Swaps in an antibody Fv against a bacterial valyl-tRNA synthetase tRNA-binding arm domain-containing protein

Target: MKPEIKIANVDGKKALVVNGRSLLNKQQVTDQIAALNERMTKQLPAAKAKLNAKDLLAQAEANIDRQIAQAAEVKTELEAVVSQLD

Starting Fv, with heavy (HC) and light (LC) chains each numbered sequentially: VH: EVQLVESGGGLVKPGGSLKLSCAASGFPFSSYDMSWVRQTPEKRLELVAHIDPNGILTYYPDTVKGRFTISRDNAKNTLYLQMSSLKSEDTAMYYCTRDDLFWLIFDYWGQGTTLTVSS VL: DIVMTQSHKFMSTSVGDRVSITCKASQDVDDYLAWYQQRPGQSPKLLIYSTDFIDTGVPDRFTGSGSGTDFTFTISSVQAEDLAVYYCQQSYTLPYTFGGGTKLEIK

Every structure and effect here is computed, with outcomes judged from the predicted interface rather than measured.

1. HC isoleucine 105, in CDR-H3, has no steady contact with the target and is changed to arginine. The mutant ranks better and becomes the template. HC Arg105 lies near target Arg39, a like charge that cannot explain the gain. The benefit may be indirect, since HC Phe102 gains a backbone hydrogen bond to target Asn19 and HC Trp103 now packs against Pro3 and Val74.

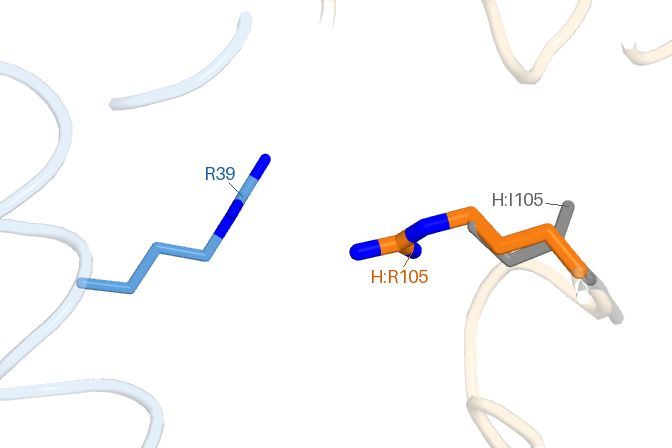
HC isoleucine 105 to arginine beside target Arg39, with the old side chain gray, the new one orange and the target blue. These views use one predicted model apiece and draw its polar contacts as dashes; a bond that most other predictions lack is treated as absent in the text.

2. The swap is LC leucine 94 to glutamine, at a CDR-L3 position resting on target Arg21. It scores above the template and is kept. The glutamine only grazes Arg21, which trades its CDR-L3 hydrogen bonds for one with HC His50 and a salt bridge to HC Asp99. That rearrangement may account for the gain.

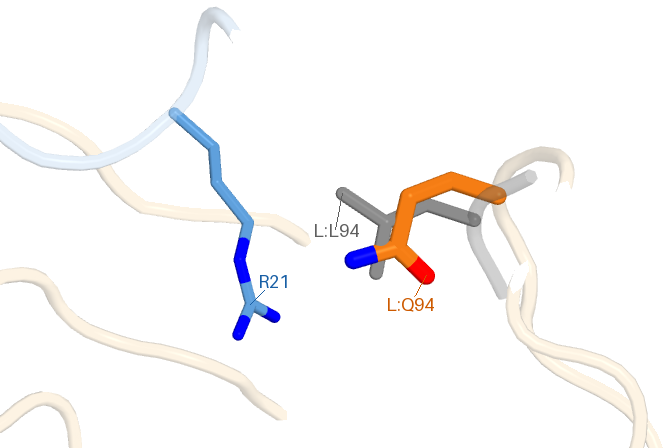
LC leucine 94 to glutamine, with target Arg21.

3. LC phenylalanine 53, in CDR-L2, lies against Arg66, Gln67 and Gln70 on a target helix. Changed to tryptophan, it is predicted to bind worse. The larger ring keeps both glutamines but loses Arg66, suggesting a poorer fit along the helix.

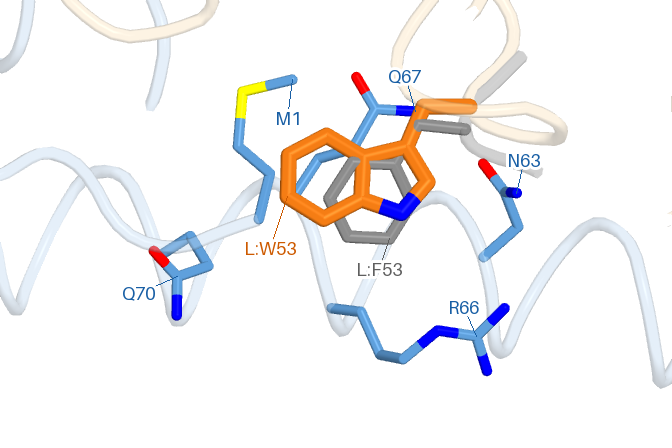
LC phenylalanine 53 to tryptophan, with target Arg66, Gln67 and Gln70.

4. HC proline 53 to aspartate alters a CDR-H2 residue that brushes target Ser22, Leu23, Leu24 and Gln28. The mutant ranks far worse. The aspartate barely reaches the target, and CDR-H3 loses packing on target Val18 and Leu36. Proline probably shapes the loop, and a charge beside two leucines is likely unwelcome.

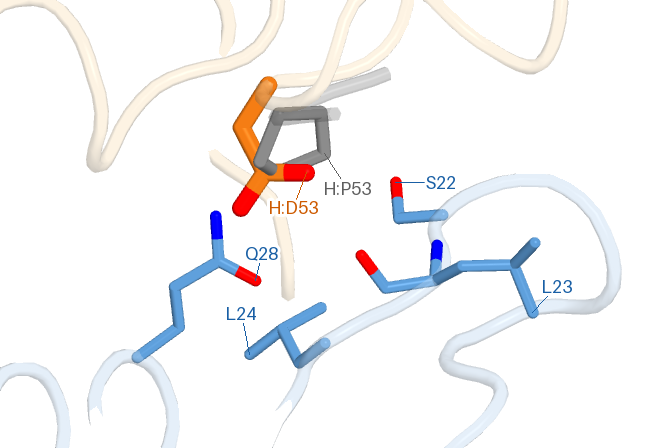
HC proline 53 to aspartate, with target Ser22, Leu23, Leu24 and Gln28.

5. HC leucine 101 to isoleucine is paired with LC threonine 56 to alanine. The CDR-H3 leucine touches target Val18, Ser22, Leu24 and Gln32, and the CDR-L2 threonine touches Leu44 and Ala47. The pair is predicted to bind better, and both are carried forward. The isoleucine keeps that packing except on Gln32, while the alanine makes only glancing contact. LC Asp55 gains a salt bridge to target Arg39, which may help, but neither swap can be credited alone.

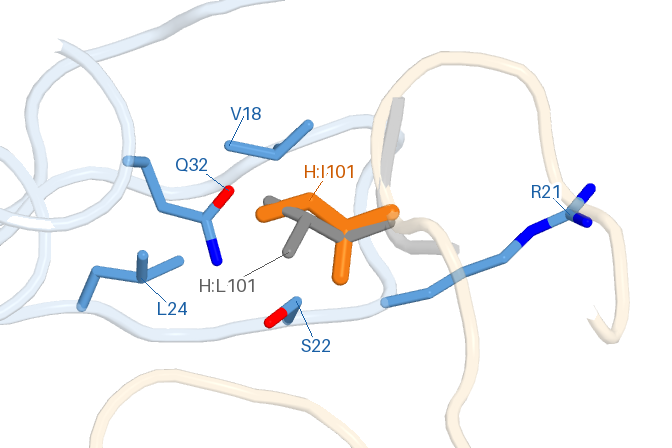
HC leucine 101 to isoleucine, with target Val18, Ser22, Leu24 and Gln32.

6. This mutant combines HC serine 31 to tyrosine with LC serine 50 to methionine. The CDR-H1 serine packs on target Gln28 and hydrogen-bonds to Asp31 and Gln32, while the CDR-L2 serine grazes Met1. It scores far below the template. The tyrosine keeps the hydrogen bonds but loses Gln28, and its neighbors HC Pro28 and Tyr32 lose packing, possibly through crowding. The methionine adds little contact.

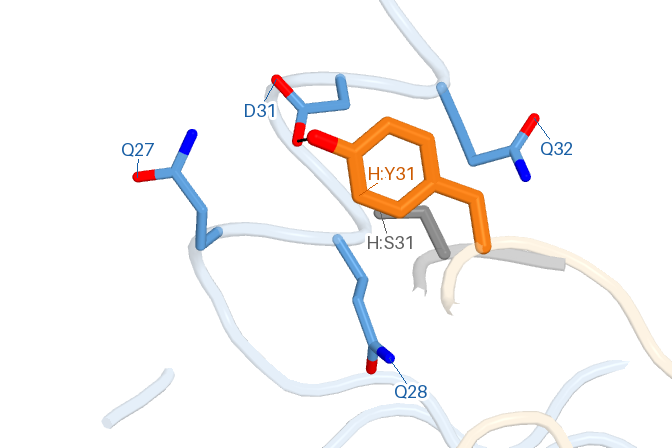
HC serine 31 to tyrosine, with target Gln28, Asp31 and Gln32.

7. HC serine 31 to phenylalanine comes with HC leucine 57 to asparagine, where the CDR-H2 leucine covers target Ser22 and Leu23. Predicted binding is far worse. The phenylalanine reaches target Ala35 but gives up Gln28 and the hydrogen bond to Asp31, and the asparagine shifts to Arg21. The same CDR-H1 neighbors lose packing, hinting that a ring is too bulky here, though both tests include a second swap.

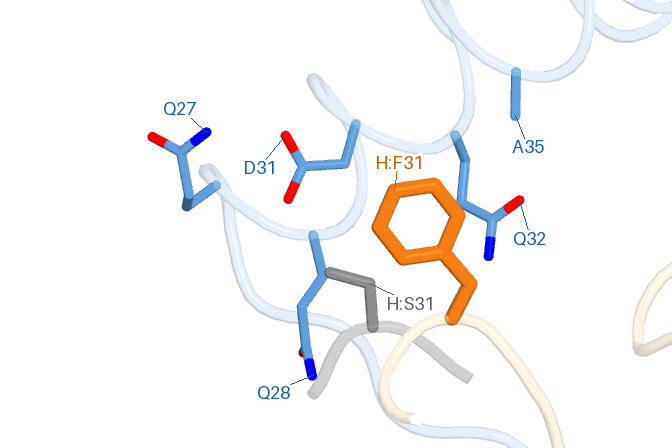
HC serine 31 to phenylalanine, with target Gln28, Asp31, Gln32 and Ala35.

8. LC aspartate 55 goes to leucine and LC tyrosine 92 to aspartate. The first, in CDR-L2, forms a salt bridge with target Arg39, and the second, in CDR-L3, binds Arg21 through its backbone. Together they rank far worse. Neither replacement holds a steady contact, so losing either arginine's partner could be responsible.

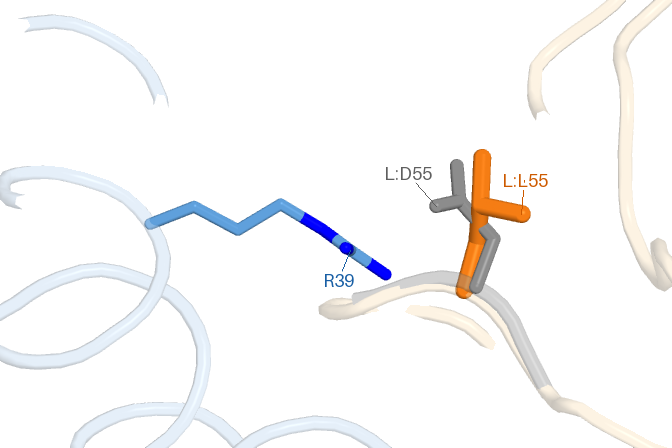
LC aspartate 55 to leucine, with target Arg39.

9. HC phenylalanine 102 to alanine is combined with LC phenylalanine 53 to leucine. The CDR-H3 ring nests among target Pro3, Val18, Gln32, Leu36, Val74 and Leu78, and the CDR-L2 ring covers Arg66, Gln67 and Gln70. The mutant scores far below the template. The model cannot place it reliably, so new contacts are unknown. Emptying the hydrophobic pocket is a plausible cause, but is not tested separately.

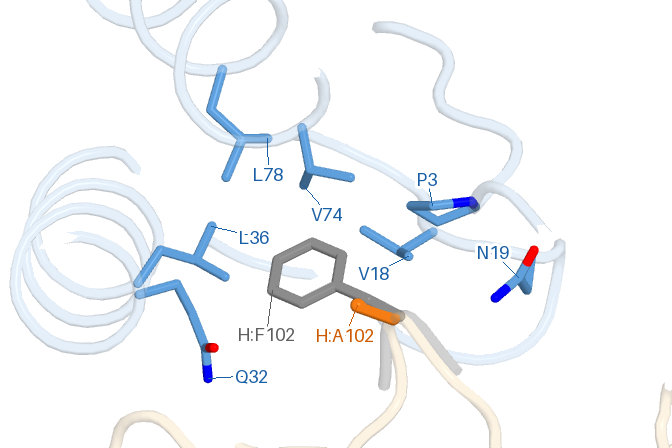
HC phenylalanine 102 to alanine, with target Pro3, Val18, Leu36, Val74 and Leu78.

10. The swaps are HC aspartate 33 to alanine, at a CDR-H1 residue hydrogen-bonded to target Ser22, and LC tyrosine 92 to serine, whose backbone binds Arg21. The result ranks worse. The serine preserves the backbone bond, whereas alanine cannot replace the carboxylate's bond to Ser22, making that the more visible suspect.

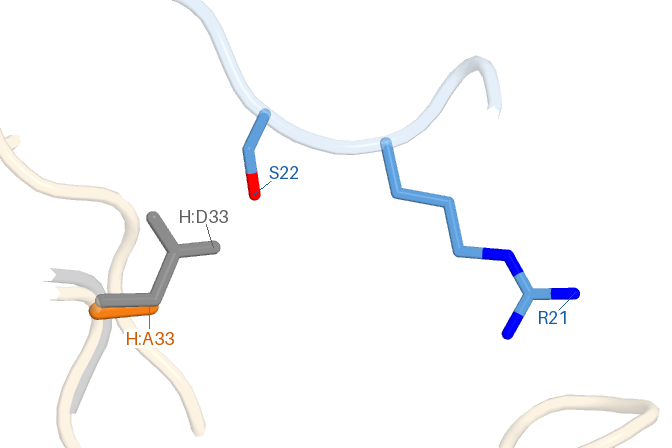
HC aspartate 33 to alanine, with target Arg21 and Ser22.

11. HC isoleucine 56, which packs on target Leu23 from CDR-H2, becomes serine. The mutant ranks about the same, and the template stays. Serine hardly reaches Leu23, but HC Asp52 and Pro53 gain packing nearby, perhaps compensating.

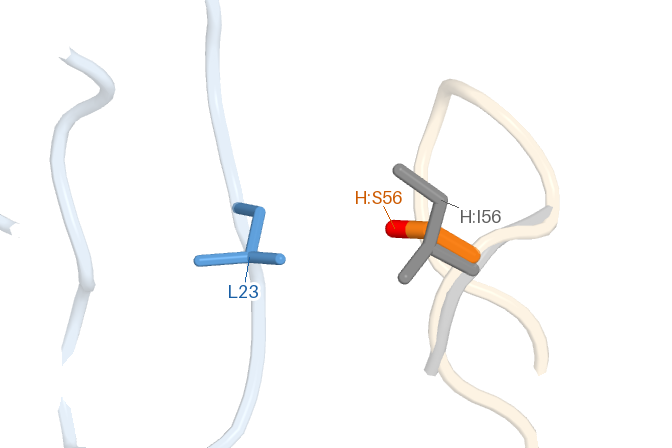
HC isoleucine 56 to serine, with target Leu23.

12. HC serine 31, against target Gln28, Asp31 and Gln32, goes to asparagine, and LC tyrosine 96 goes to arginine. That CDR-L3 tyrosine packs on and hydrogen-bonds to target Arg21. The mutant is predicted to bind worse. The asparagine retains the serine's contacts, though its neighbors again lose packing. LC Arg96 puts a positive charge beside Arg21, so repulsion probably contributes.

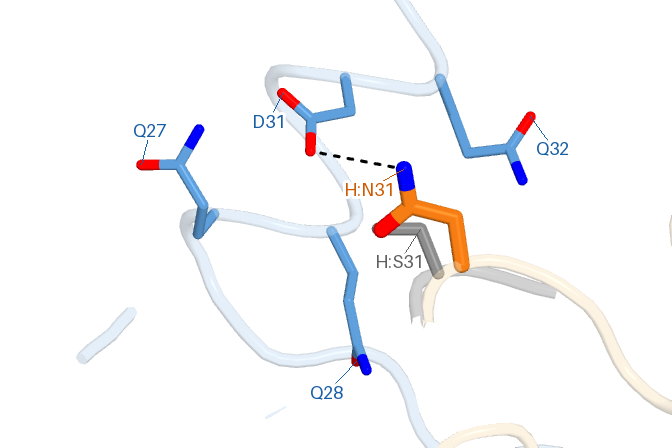
HC serine 31 to asparagine, with target Gln28, Asp31 and Gln32.

13. HC isoleucine 101, on target Val18, Ser22 and Leu24, becomes proline, while LC phenylalanine 53, on Arg66, Gln67 and Gln70, becomes glutamate. This scores far below the template. The glutamate gains a salt bridge to Arg66 and hydrogen bonds to Asn63 and Gln70, but the proline keeps only a backbone bond to Asn19. The polar gains apparently cannot repay the lost packing.

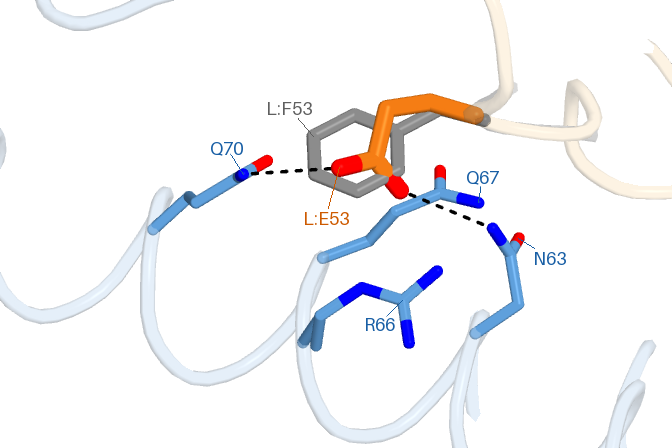
LC phenylalanine 53 to glutamate, with target Asn63, Arg66, Gln67 and Gln70.

14. HC leucine 57 to phenylalanine enlarges the CDR-H2 side chain over target Ser22 and Leu23. Predicted binding is essentially unchanged, and the swap is not kept. The ring adds target Arg21, but CDR-H3 loses contacts with Asn19 and Leu36, which may cancel the benefit.

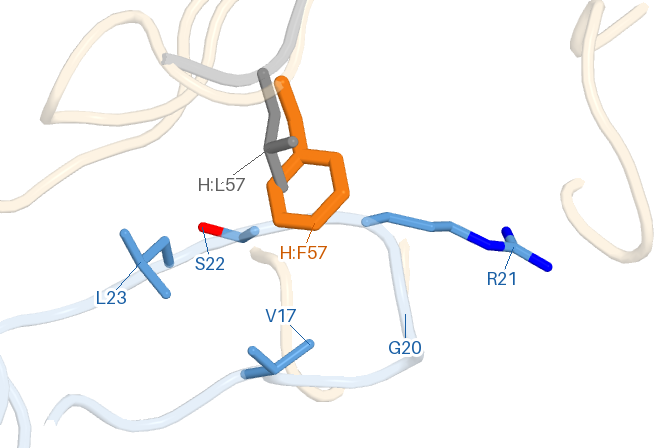
HC leucine 57 to phenylalanine, with target Arg21, Ser22 and Leu23.

15. HC tyrosine 32, packed on target Gln32 from CDR-H1, becomes tryptophan, and LC tyrosine 96, against target Arg21, becomes glutamate. The mutant ranks better and is the new template. The tryptophan stays on Gln32, and the glutamate forms a salt bridge with Arg21. Charge pairing would fit the poorer result with arginine here, although neither mutant isolates the position.

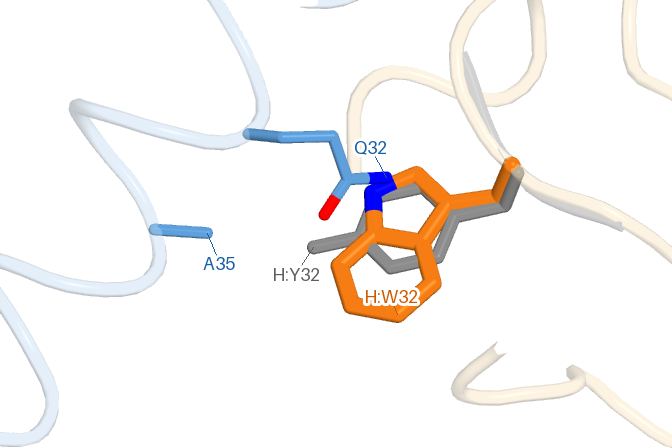
HC tyrosine 32 to tryptophan, with target Gln32 and Ala35.

16. HC serine 30 to asparagine accompanies HC arginine 105 to serine. The CDR-H1 serine binds target Gln28 through its backbone, and the arginine sits near Arg39. The pair scores level with the template, which is retained. The backbone bond survives, and HC Ser105 has no steady contact. This suggests the earlier gain at 105 does not require a positive charge.

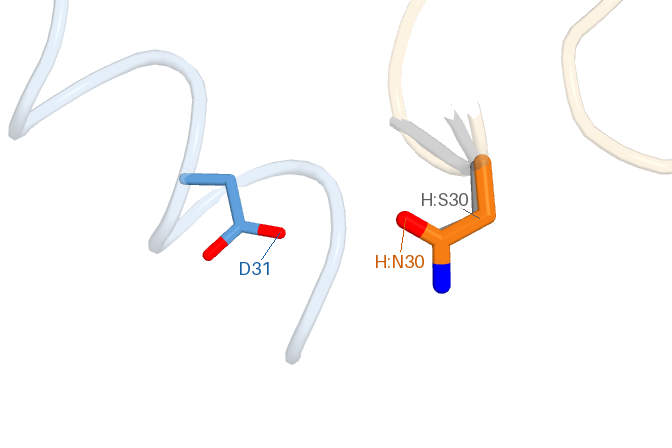
HC serine 30 to asparagine, with target Asp31.

17. HC asparagine 54, hydrogen-bonded from CDR-H2 to target Gln28, goes to lysine. Alongside it, HC leucine 104, which touches target Met1, Asn19 and Arg21 from CDR-H3, goes to isoleucine. The mutant ranks far worse. The lysine loses the hydrogen bond, and the isoleucine leaves those partners and merely brushes Arg39. Either loss could explain the drop.

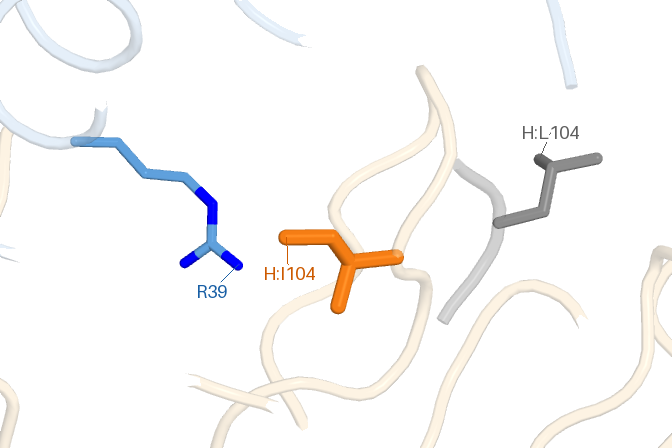
HC leucine 104 to isoleucine near target Arg39, with the old binder laid onto the new pose.

The best design is mutant 15, which has a confidently modelled interface and is predicted to bind far better than the starting Fv. It carries HC Trp32, Ile101 and Arg105 with LC Ala56, Gln94 and Glu96.

Its sequence is: VH: EVQLVESGGGLVKPGGSLKLSCAASGFPFSSWDMSWVRQTPEKRLELVAHIDPNGILTYYPDTVKGRFTISRDNAKNTLYLQMSSLKSEDTAMYYCTRDDIFWLRFDYWGQGTTLTVSS VL: DIVMTQSHKFMSTSVGDRVSITCKASQDVDDYLAWYQQRPGQSPKLLIYSTDFIDAGVPDRFTGSGSGTDFTFTISSVQAEDLAVYYCQQSYTQPETFGGGTKLEIK

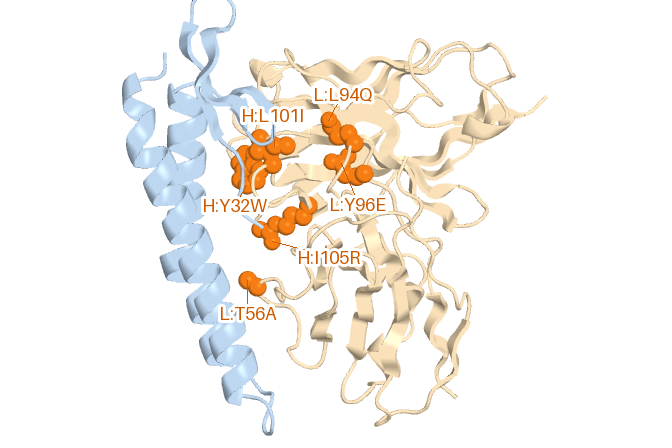
The final complex, with the target pale blue, the binder pale orange and the changed side chains as orange spheres.

The predictions favor a hydrophobic CDR-H3 at the core of the interface. That means an aliphatic residue at HC 101, phenylalanine at 102 in the target's Val18, Val74 and Leu78 pocket, tryptophan at 103 and leucine at 104. Around it, they favor a small serine at HC 31, proline at HC 53, and hydrogen-bonding side chains at HC 33 and 54 for target Ser22 and Gln28. HC 56 tolerates serine, and HC 57 tolerates phenylalanine.

On the light chain, they favor phenylalanine at 53, glutamine over leucine at 94, and acidic residues at 55 and 96 toward target Arg39 and Arg21, although the Arg39 salt bridge comes and goes. They argue against rings at HC 31, aspartate at HC 53, tryptophan at LC 53, a positive charge at LC 96 and stripping packing from CDR-H3. Many of these preferences rest on paired swaps, so they are less certain than those from single ones.